Sequence changes at the interface between an antibody Fv and the bacterial Uup C-terminal domain

The target is the ABC transporter Uup C-terminal domain-containing protein from Bacteria, and the chain considered here may be only one domain of it. The binder is an antibody Fv made of a VH and a VL chain. All structures and binding effects described here come from computer models; none has been tested by experiment. Residues are counted sequentially along each chain as shown, not by an antibody numbering scheme.

Target sequence: MEVMIMMSTDYVTTQLLQELSEAKTWPARYKQEIDRGSDLSHEIQEADKRIEELERRAKEAMKRLGCVSPETRSVYHGMADMLINWNDFKDSLG

Starting design, VH and VL: VH: QVQLQQSGPGLVKPSQTLSLTCGISGDSISSNFVEWNWLRQSPSRGLEWLGRTYYDSSWYNDYAVSMKSRITINPDTSRNQFSLQLNSVTPEDTAVYYCARLIMDIDDDWLIVDAVWGRGTLVTVSS VL: QSVLTQPPSASGTPGQRVTISCSGSSSSSNNLLINWYQQVPGKPPKLLIYYNKKRASGVSDRFSGSKSGTSASLAISGLQSEDEADYYCEAWDSSTNVEVFGGGTKLTVL

In silico complex, binder last:
């Protein structure tokens, strides 16, 4: 069933954008738990790896989209926003 | 060393069509990850983006919402240039018009490599 | 479409730090990546900062950018007379696929 196993560009891009947007919420959640006294060293290391994976997937998606289309710009903006928020959070920890 | 050379009349009568051309040297209009933009600037309105054209297997255009009904931006690959047509002009369209080249580099660090602007063309809309 | 609001003017004396704000008007403004342009009189605009805080090539580290929520800020430290110019913020509005500019801020160096 070719349609069943093939994912459209719109579906793959939508999934990626959702994951990028979700990752932007992690700094606030982690800060709240750190403020409550939690030690999140392991979780932050795992999140860092996940952020790197999302960045790689975003770059691959943009190369497949090929140009400065609305879809390419949306993926780029999502990736950039995620990275800015995550790096600001890491910088706040020292 | 990409350079943009603007040309076109500096005076246009109300209700007529404003036409400008931007020639490109040092790059191809069909380059990947490049946007070819038109903007304008006036004392009363400040800096306004008008629209862009770009190539991705075919030609695409995006236009400012306020301009969609009157604007056309056309690439000309044989002359390596792109044009602006703005229909039904009024004195409120008097401005300095700029063409601009914007690049996004997606290979390393996702940096904007450069933004190159033409020198500007004053267009006055007057009887 | 998003609207970006800037104060019409700002001023400072040489050596001081000044900031110029850029405020978005809608809830979608939280997702904007703000670029900053400098325009010296008689010249076209020049890109200073892109994506909220990244400096364009060749731009002095006296220029920095930041964003919190719907509000962005350009800071100029060690103010110099050549910084006297107009400054514009700009963003791509993903919902309408258009570029939006702020009204501009005229910076005077006293």
């Amino acid at each position: 069933m070719e349609v069943m196993i093939m994912m459209s560009t719109d579906y793959v891009t939508t999934q990626l954008l959702q994951e990028l947007s979700e990752a932007k919420t992690w700094p606030a959640r982690y800060k709240q738990e750190i403020d409550r006294g939690s030690d999140l060293s392991h979780e932050i290391q795992e999140a860092d790896k996940r952020i790197e994976e999302l960045e790689r997937r975003a770059k691959e998606a943009m190369k497949r989209l090929g140009c400065v289309s609305p879809e390419t710009r949306s993926v780029y903006h999502g990736m950039a926003d995620m990275l800015i928020n995550w790096n600001d959070f890491k910088d706040s920890l020292g | 060393q990409v350079q943009l050379q603007q040309s076109g009349p500096g005076l246009v009568k109300p209700s007529q069509t404003l036409s400008l051309t931007c020639g490109i040297s040092g790059d191809s209009i069909s380059s990947n990850f490049v946007e070819w933009n038109w903007l304008r600037q006036s004392p009363s309105r400040g800096l306004e983006w008008l629209g862009r054209t770009y190539y991705d297997s075919s030609w695409y255009n995006d236009y400012a919402v306020s301009m969609k009904s009157r604007i056309t931006i056309n690439p000309d690959t044989s002359r390596n240039q792109f044009s602006l047509q703005l229909n039904s002009v009024t004195p409120e369209d008097t401005a300095v018009y700029y063409c601009a080249r914007l690049i996004m580099d997606i290979d390393d660090d996702w940096l904007i490599v450069d933004a190159v602007w033409g020198r500007g063309t004053l267009v006055t809309v007057s009887s | 479409q998003s609207v970006l609001t800037q104060p019409p003017s700002a001023s400072g004396t040489p050596g001081q730090r000044v900031t110029i704000s850029c405020s978005g008007s809608s809830s979608s403004s939280n997702n904007l990546l703000i670029n900053w342009y400098q325009q010296v009189p008689g010249k076209p605009p020049k890109l200073l900062i892109y994506y909220n805080k990244k400096r364009a090539s060749g731009v002095s580290d006296r220029f920095s950018g930041s964003k919190s929520g719907t509000s962005a800020s350009l800071a100029i430290s060690g103010l110099q007379s050549e910084d006297e110019a107009d400054y514009y913020c700009e963003a791509w509005d993903s919902s309408t696929n258009v570029e939006v500019f702020g009204g501009g801020t005229k910076l005077t160096v006293l």

The starting design sits on two helical stretches of the target and the short loop between them, Gly66 to Ser69. VH Phe33 and Asp56 lie against the target's Cys67, and VH Tyr54 covers its Val68 and Ser69. VH Trp110, in CDR-H3, rests on the target's Lys59, Tyr76 and Met79. Charge pairs frame the site: VH Glu35 and VL Glu99 both bridge to the target's Arg73, and VL Lys53 bridges to its Asp88. VH Arg52 is less comfortably placed, with its positive charge close to that same Arg73.

The first round pairs two CDR-H2 swaps in VH, R52Y and Y54K. Arg52 sits near the like-charged Arg73 of the target, while Tyr54 packs against the target's Val68 and Ser69. After R52Y and Y54K, the binder is predicted to show a loss in affinity relative to the best design so far, which stays the starting design. The variant has no dependable modelled placement, so its new contacts cannot be read. One plausible inference is that Lys54 gives up aromatic surface and adds positive charge near the target's Arg73.

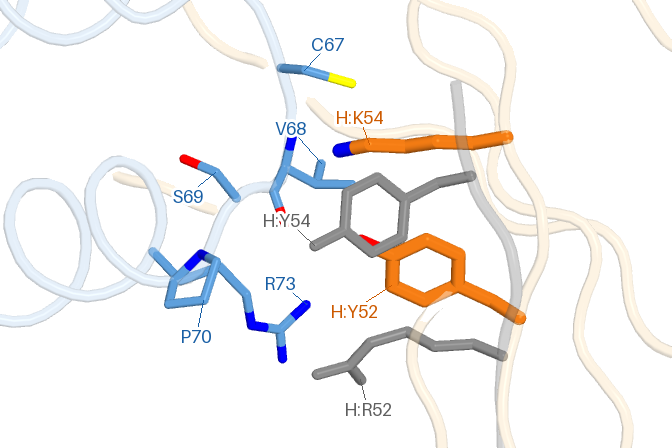
VH R52Y and Y54K laid onto the earlier design's pose, with the old side chains gray, the new ones orange and the target's Cys67, Val68, Ser69, Pro70 and Arg73 blue. The close-ups each come from a single predicted structure, whose polar contacts are dashed; a bond that most other predictions lack is treated as absent in the text.

The next round combines VH D56Q in CDR-H2 with VH W110F in CDR-H3. Asp56 touches the target's Cys67; Trp110 lies on the target's Lys59, Tyr76 and Met79. The D56Q and W110F substitutions are predicted to be neutral, as a pair, with respect to affinity for the target, and the starting design is kept. Gln56 still rests on Cys67, but Phe110 has no steady contact in this model. The contacts alone do not explain why that apparent loss costs nothing.

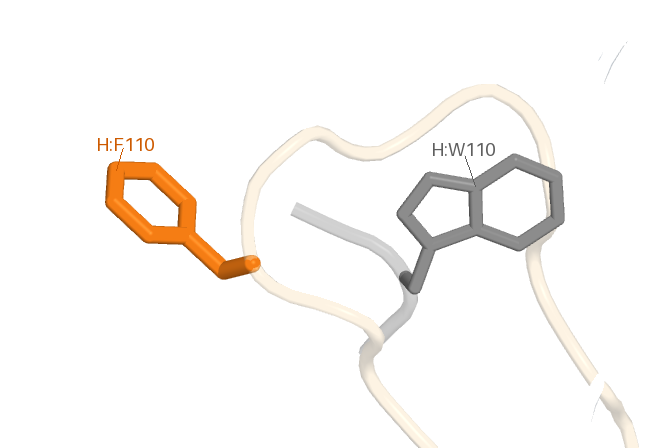
VH W110F, with the old binder laid onto the new pose; no target residue is close enough to be drawn.

Another round joins VH V34W in CDR-H1 to VL E99M in CDR-L3. Val34 only grazes the target's Val68, whereas Glu99 forms a salt bridge with the target's Arg73. The predicted affinity of the V34W and E99M variant for the target is decreased, so the starting design remains in place. The modelled pose is too uncertain to show what replaces the old contacts. Methionine carries no charge and cannot restore the bridge to Arg73, which may contribute, though the larger Trp34 could matter as well.

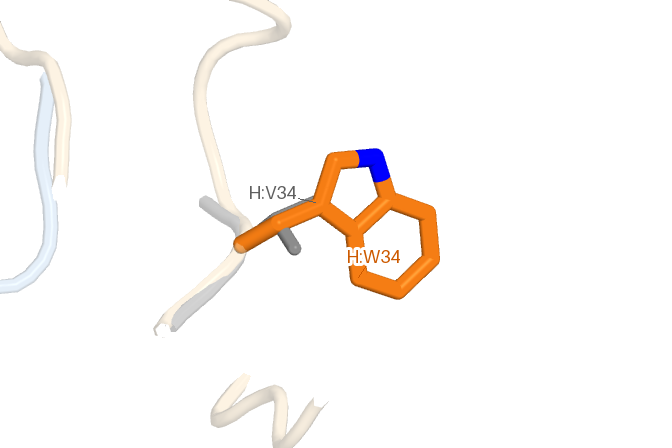
VH V34W laid onto the earlier design's pose; no target residue is close enough to be drawn.

Here VH F33I, in CDR-H1, is tried with VL W92G, in CDR-L3. Phe33 packs on the target's Gly66 and Cys67, and Trp92 covers the target's Arg73, Ser74 and His77. Swapped into the best design so far, F33I and W92G are predicted to impair binding to the target, and neither is carried forward. Again the variant's placement is unreliable. Both swaps remove aromatic surface, and glycine leaves no side chain at all, so lost packing is a reasonable inference; the pair does not show which loss counts more.

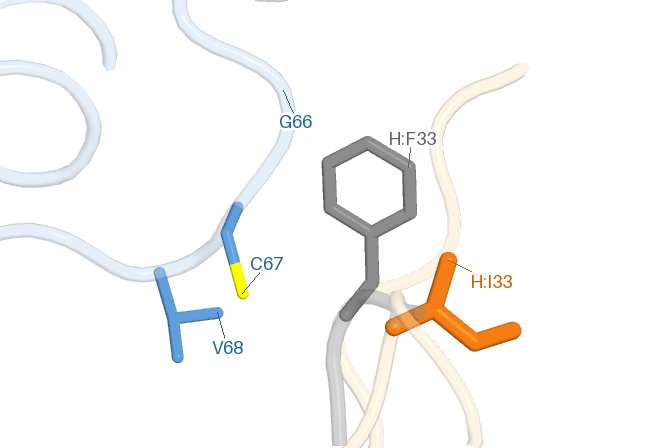
VH F33I laid onto the earlier design's pose, with the target's Gly66, Cys67 and Val68.

This round brings together VH Y55G in CDR-H2 and VL Y51H in CDR-L2. Tyr55 just reaches the target's Cys67, and Tyr51 packs on the target's Tyr76. Binding-wise, the Y55G and Y51H variant is predicted to be greatly improved, and it becomes the best design so far. The modelled pose shifts: His51 now packs on the target's Ile84, VH Arg52 and Tyr54 both lie against its Arg73, and VH Asp56 moves to its Val68. Removing the bulk of Tyr55 may allow this closer CDR-H2 arrangement, but the two swaps are not separated.

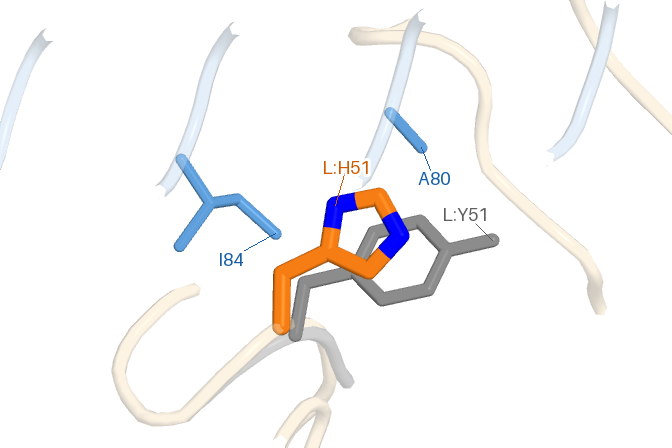
VL Y51H, with the old binder laid onto the new pose and the target's Ala80 and Ile84 drawn.

Starting from that design, G55Y returns a tyrosine to VH CDR-H2, and I106V trims a CDR-H3 side chain. Gly55 lightly touches the target's Val68; Ile106 packs on its Lys59, Met62 and Tyr76. After G55Y and I106V, the binder is predicted to show a large loss in affinity relative to the best design so far, which is retained. Tyr55 goes back to grazing Cys67, Val106 makes only slight contact with Lys59 and Met62, and VH Arg52 and Tyr54 leave the target's Arg73. The bulk of Tyr55 may be what disfavors the earlier pose.

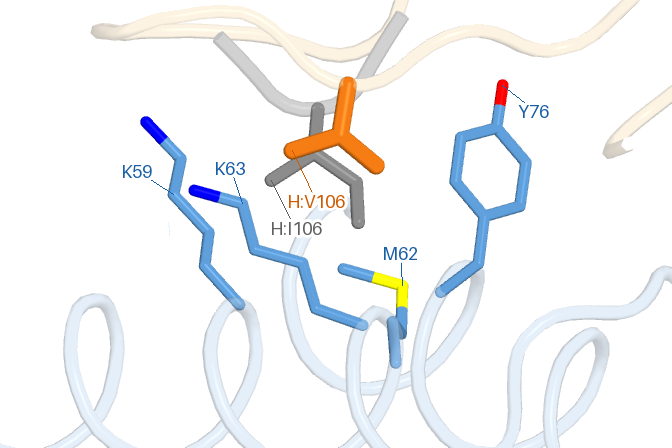
VH I106V beside the target's Lys59, Met62, Lys63 and Tyr76.

The following round uses VH G55I together with VH D105Y in CDR-H3. Gly55 has its slight contact with the target's Val68, and the backbone of Asp105 hydrogen-bonds to the target's Tyr76. The G55I and D105Y substitutions are predicted to reduce affinity for the target strongly, and both are dropped. Ile55 grazes Cys67, Tyr105 has no steady contact, and the pose shifts so that VH Arg52 and Tyr54 again come off the target's Arg73. A branched side chain in place of glycine could crowd this turn, although the lost backbone bond may be equally important.

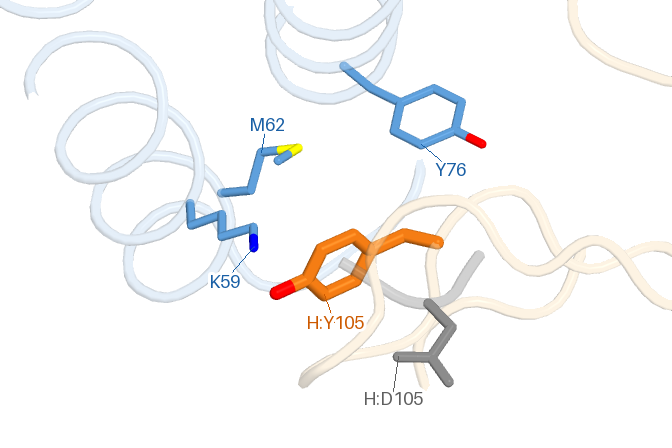
VH D105Y near the target's Lys59, Met62 and Tyr76.

Two neighboring CDR-H2 positions change next, VH G55L and D56R. Gly55 brushes the target's Val68, and Asp56 packs on that same residue. The predicted affinity of the G55L and D56R variant for the target is decreased, and the best design so far is unchanged. Arg56 does gain contacts, resting on the target's Cys67 and Ser69 and forming a salt bridge with its Glu71. Yet VH Tyr54 loses the target's Arg73 and VH Tyr60 loses its Ser69, so a likely inference is that the new charge pair does not repay the disturbed packing.

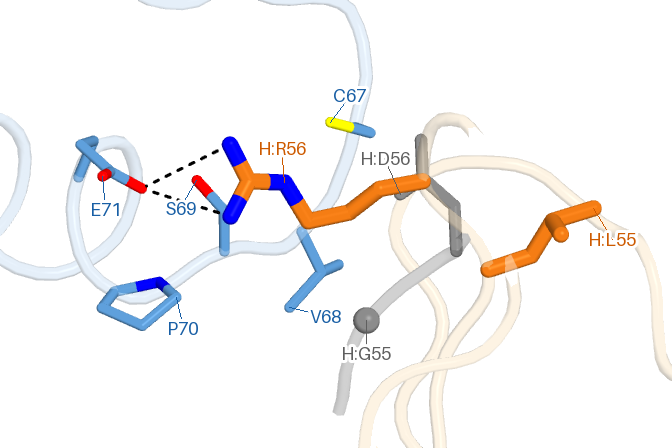
VH G55L and D56R with the target's Cys67, Val68, Ser69, Pro70 and Glu71.

VH R52Y now reappears, paired with VH Y60L, both in CDR-H2. Arg52 packs along the target's Arg73 despite the like charge, and Tyr60 covers the target's Val68, Ser69 and Pro70. Swapped into the best design so far, R52Y and Y60L are predicted to impair binding to the target severely, so neither is kept. Tyr52 only skims Arg73, Leu60 finds no steady contact, and the pose shifts. The smaller, non-aromatic leucine probably cannot cover the surface that Tyr60 did, but the share due to R52Y is unknown.

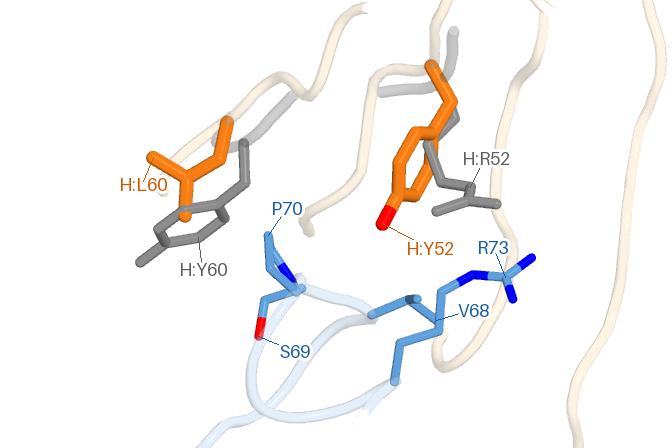
VH R52Y and Y60L, with the old binder laid onto the new pose and the target's Val68, Ser69, Pro70 and Arg73 drawn.

Two CDR-H3 side chains are shortened in this round, VH I106V and L111A. Ile106 packs on the target's Lys59, Met62 and Tyr76, while Leu111 offers its backbone for a hydrogen bond to Tyr76. Binding-wise, the I106V and L111A variant is predicted to be greatly improved, and it becomes the best design so far. Val106 keeps all its contacts and adds the target's Lys63, and the backbone bond at position 111 survives the change to alanine. Less bulk may let CDR-H3 settle better, an inference that must be shared between the two swaps.

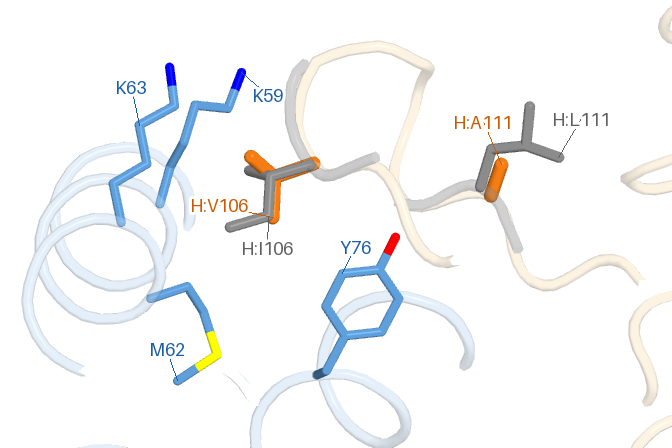
VH I106V and L111A with the target's Lys59, Met62, Lys63 and Tyr76.

From this new design, VH M104L and W110D are made together in CDR-H3. Met104 packs on the target's Cys67 and Tyr76. Trp110 spreads over a broad patch from the target's Glu55 to Leu83, hydrogen-bonding to both Glu55 and Tyr76. After M104L and W110D, the binder is predicted to show a large loss in affinity relative to the best design so far, which is kept. Leu104 retains only Tyr76, and Asp110 barely reaches Lys59. Replacing a large aromatic ring with a small charged group on a mostly nonpolar patch is the likelier cause.

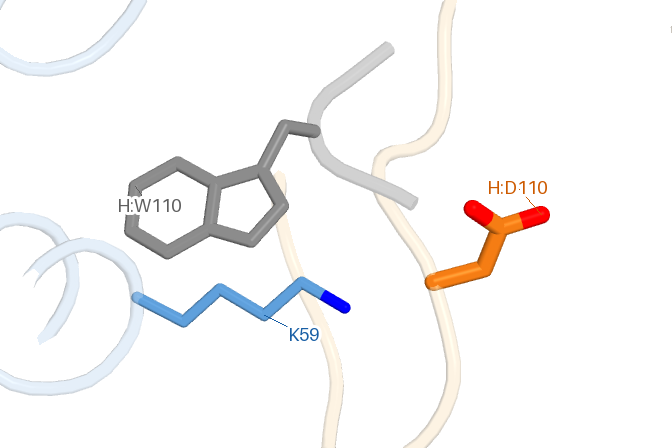
VH W110D, with the old binder laid onto the new pose and the target's Lys59 drawn.

VH Y60W in CDR-H2 is next combined with VH W110F in CDR-H3. Tyr60 packs on the target's Ser69 and Pro70, and Trp110 holds the broad patch just described. The Y60W and W110F substitutions are predicted to enhance affinity for the target, and the pair is carried forward as the best design so far. The Trp60 side chain keeps its packing and adds a hydrogen bond to the backbone of the target's Val68. Phe110 gives up Glu55 and Met62 but still covers Ala58, Lys59, Tyr76, Met79, Ala80 and Leu83. The added bond at position 60 may outweigh what position 110 loses.

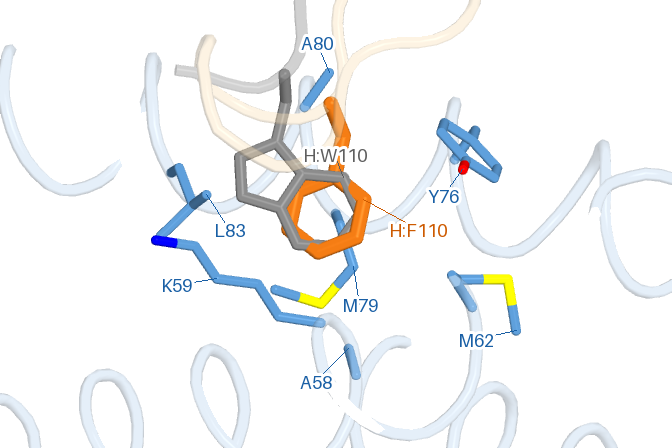
VH W110F against the target's Ala58, Lys59, Met62, Tyr76, Met79, Ala80 and Leu83.

VH Y54K is tested again, this time with VH I112E in CDR-H3. Tyr54 packs on the target's Ser69, Pro70 and Arg73, and Ile112 on its Tyr76 and His77. The predicted affinity of the Y54K and I112E variant for the target is decreased, and the best design so far stands. Lys54 rests on Val68 with its charge close to the target's Arg73, while Glu112 makes no steady contact. Like-charge repulsion at one position and lost nonpolar packing at the other both fit, and the pair cannot rank them.

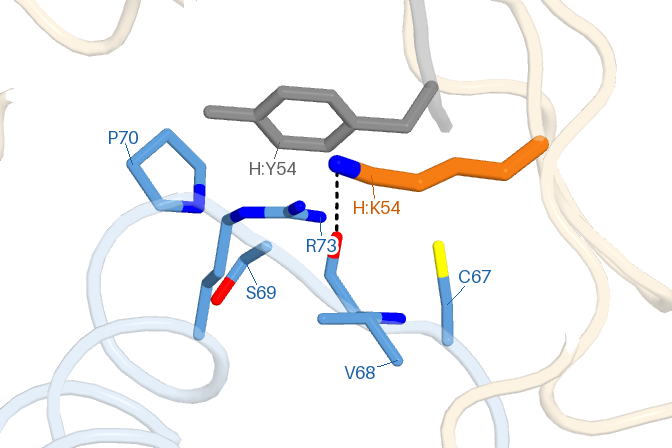
VH Y54K with the target's Cys67, Val68, Ser69, Pro70 and Arg73.

The next pair is VH W60K and F110W. Trp60 packs on the target's Ser69 and Pro70 and bonds to the backbone of Val68; Phe110 covers the target's helical patch around Tyr76 and Met79. Swapped into the best design so far, W60K and F110W are predicted to impair binding to the target, and both are set aside. Trp110 recovers its hydrogen bonds to Glu55 and Tyr76, but Lys60 only grazes Cys67. The loss therefore fits the missing aromatic ring at position 60 more readily, although this remains an inference.

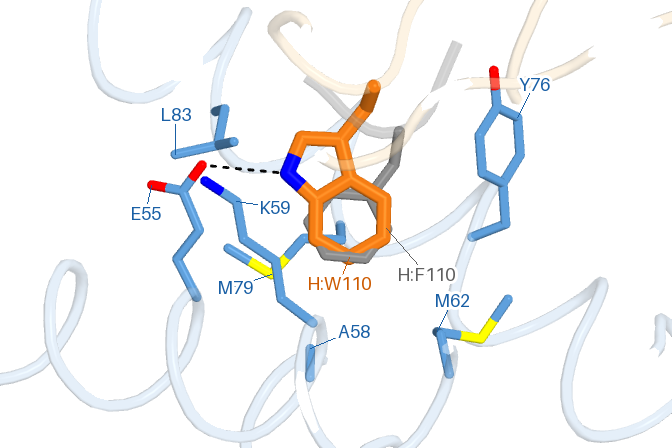
VH F110W with the target's Glu55, Ala58, Lys59, Met62, Tyr76, Met79 and Leu83.

VH Y54T and F110Q together replace two aromatic side chains with smaller or more polar ones. Tyr54 lies on the target's Ser69, Pro70 and Arg73, and Phe110 on its patch from Ala58 to Leu83. Binding-wise, the Y54T and F110Q variant is predicted to be badly impaired, and the best design so far is kept. The Thr54 side chain gains a hydrogen bond to the backbone of the target's Val68, but Gln110 has no steady contact and the pose shifts. Loss of aromatic packing is the simplest inference.

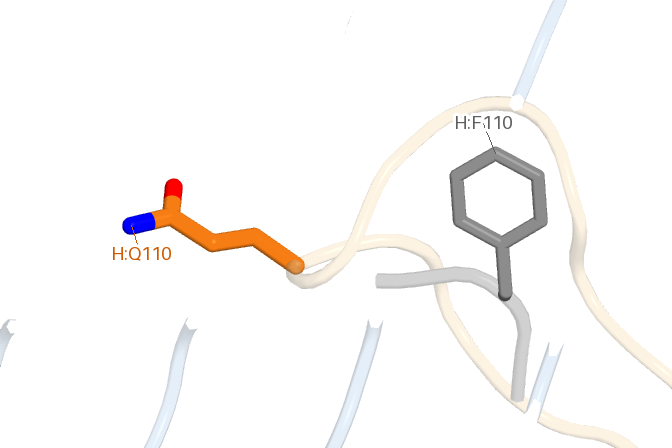
VH F110Q, with the old binder laid onto the new pose; no target residue is close enough to be drawn.

Here VH D109W in CDR-H3 accompanies VL K53D in CDR-L2. Asp109 packs on the target's Ile84 but lies near the like-charged Glu55, and Lys53 forms a salt bridge with the target's Asp88. After D109W and K53D, the binder is predicted to show a large loss in affinity relative to the best design so far, so neither swap is adopted. Trp109 takes over the patch that Phe110 held, pushing Phe110 onto the target's Arg73, and Asp53 has no steady contact. Reversing the charge at position 53 removes a favorable pair, which may explain part of the loss.

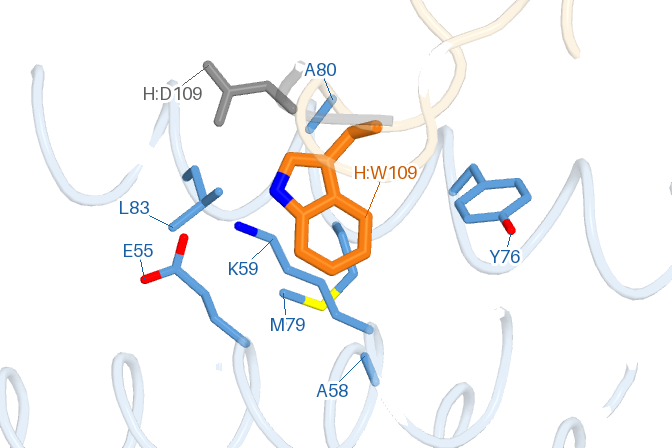
VH D109W, with the old binder laid onto the new pose and the target's Glu55, Ala58, Lys59, Tyr76, Met79, Ala80 and Leu83 drawn.

The overall best is therefore the design reached with Y60W and W110F. It also carries Y55G, I106V and L111A in VH and Y51H in VL, and its predicted binding is far stronger than that of the starting design.

Final design, VH and VL: VH: QVQLQQSGPGLVKPSQTLSLTCGISGDSISSNFVEWNWLRQSPSRGLEWLGRTYGDSSWWNDYAVSMKSRITINPDTSRNQFSLQLNSVTPEDTAVYYCARLIMDVDDDFAIVDAVWGRGTLVTVSS VL: QSVLTQPPSASGTPGQRVTISCSGSSSSSNNLLINWYQQVPGKPPKLLIYHNKKRASGVSDRFSGSKSGTSASLAISGLQSEDEADYYCEAWDSSTNVEVFGGGTKLTVL

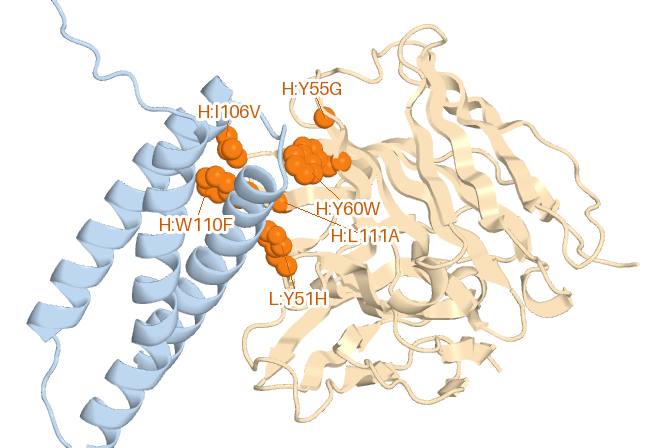
The whole final complex, with the target pale blue, the binder pale orange and the side chains that differ from the start shown as orange spheres.

Taken together, the predictions favor a binder that lays aromatic side chains on the target's loop and helices and keeps its charges matched. VH position 110 needs a flat, largely nonpolar ring: Phe and Trp both serve, while Asp and Gln appear only in strongly losing pairs. VH position 60 favors Trp, which covers the target's Ser69 and Pro70 and bonds to Val68; Leu and Lys there both accompany losses. VH Tyr54 is best left alone, since Lys and Thr fare poorly, always alongside another swap. VH position 55 favors Gly, as every pair that puts Tyr, Ile or Leu back loses. Val at VH 106 does well beside Ala111, though not beside Tyr55.

The target's Arg73 favors acidic partners, supplied by VH Glu35 and VL Glu99, and its Asp88 favors VL Lys53. VH Glu35 is never varied, and the other two only in pairs, so their separate worth is unproven. Arg52 in VH looks awkward beside Arg73, yet both pairs that replace it with Tyr lose. The designs to avoid, on these predictions, are those that put polar or charged groups on the nonpolar patch, crowd the turn at VH 55, or trade established packing for a single new salt bridge.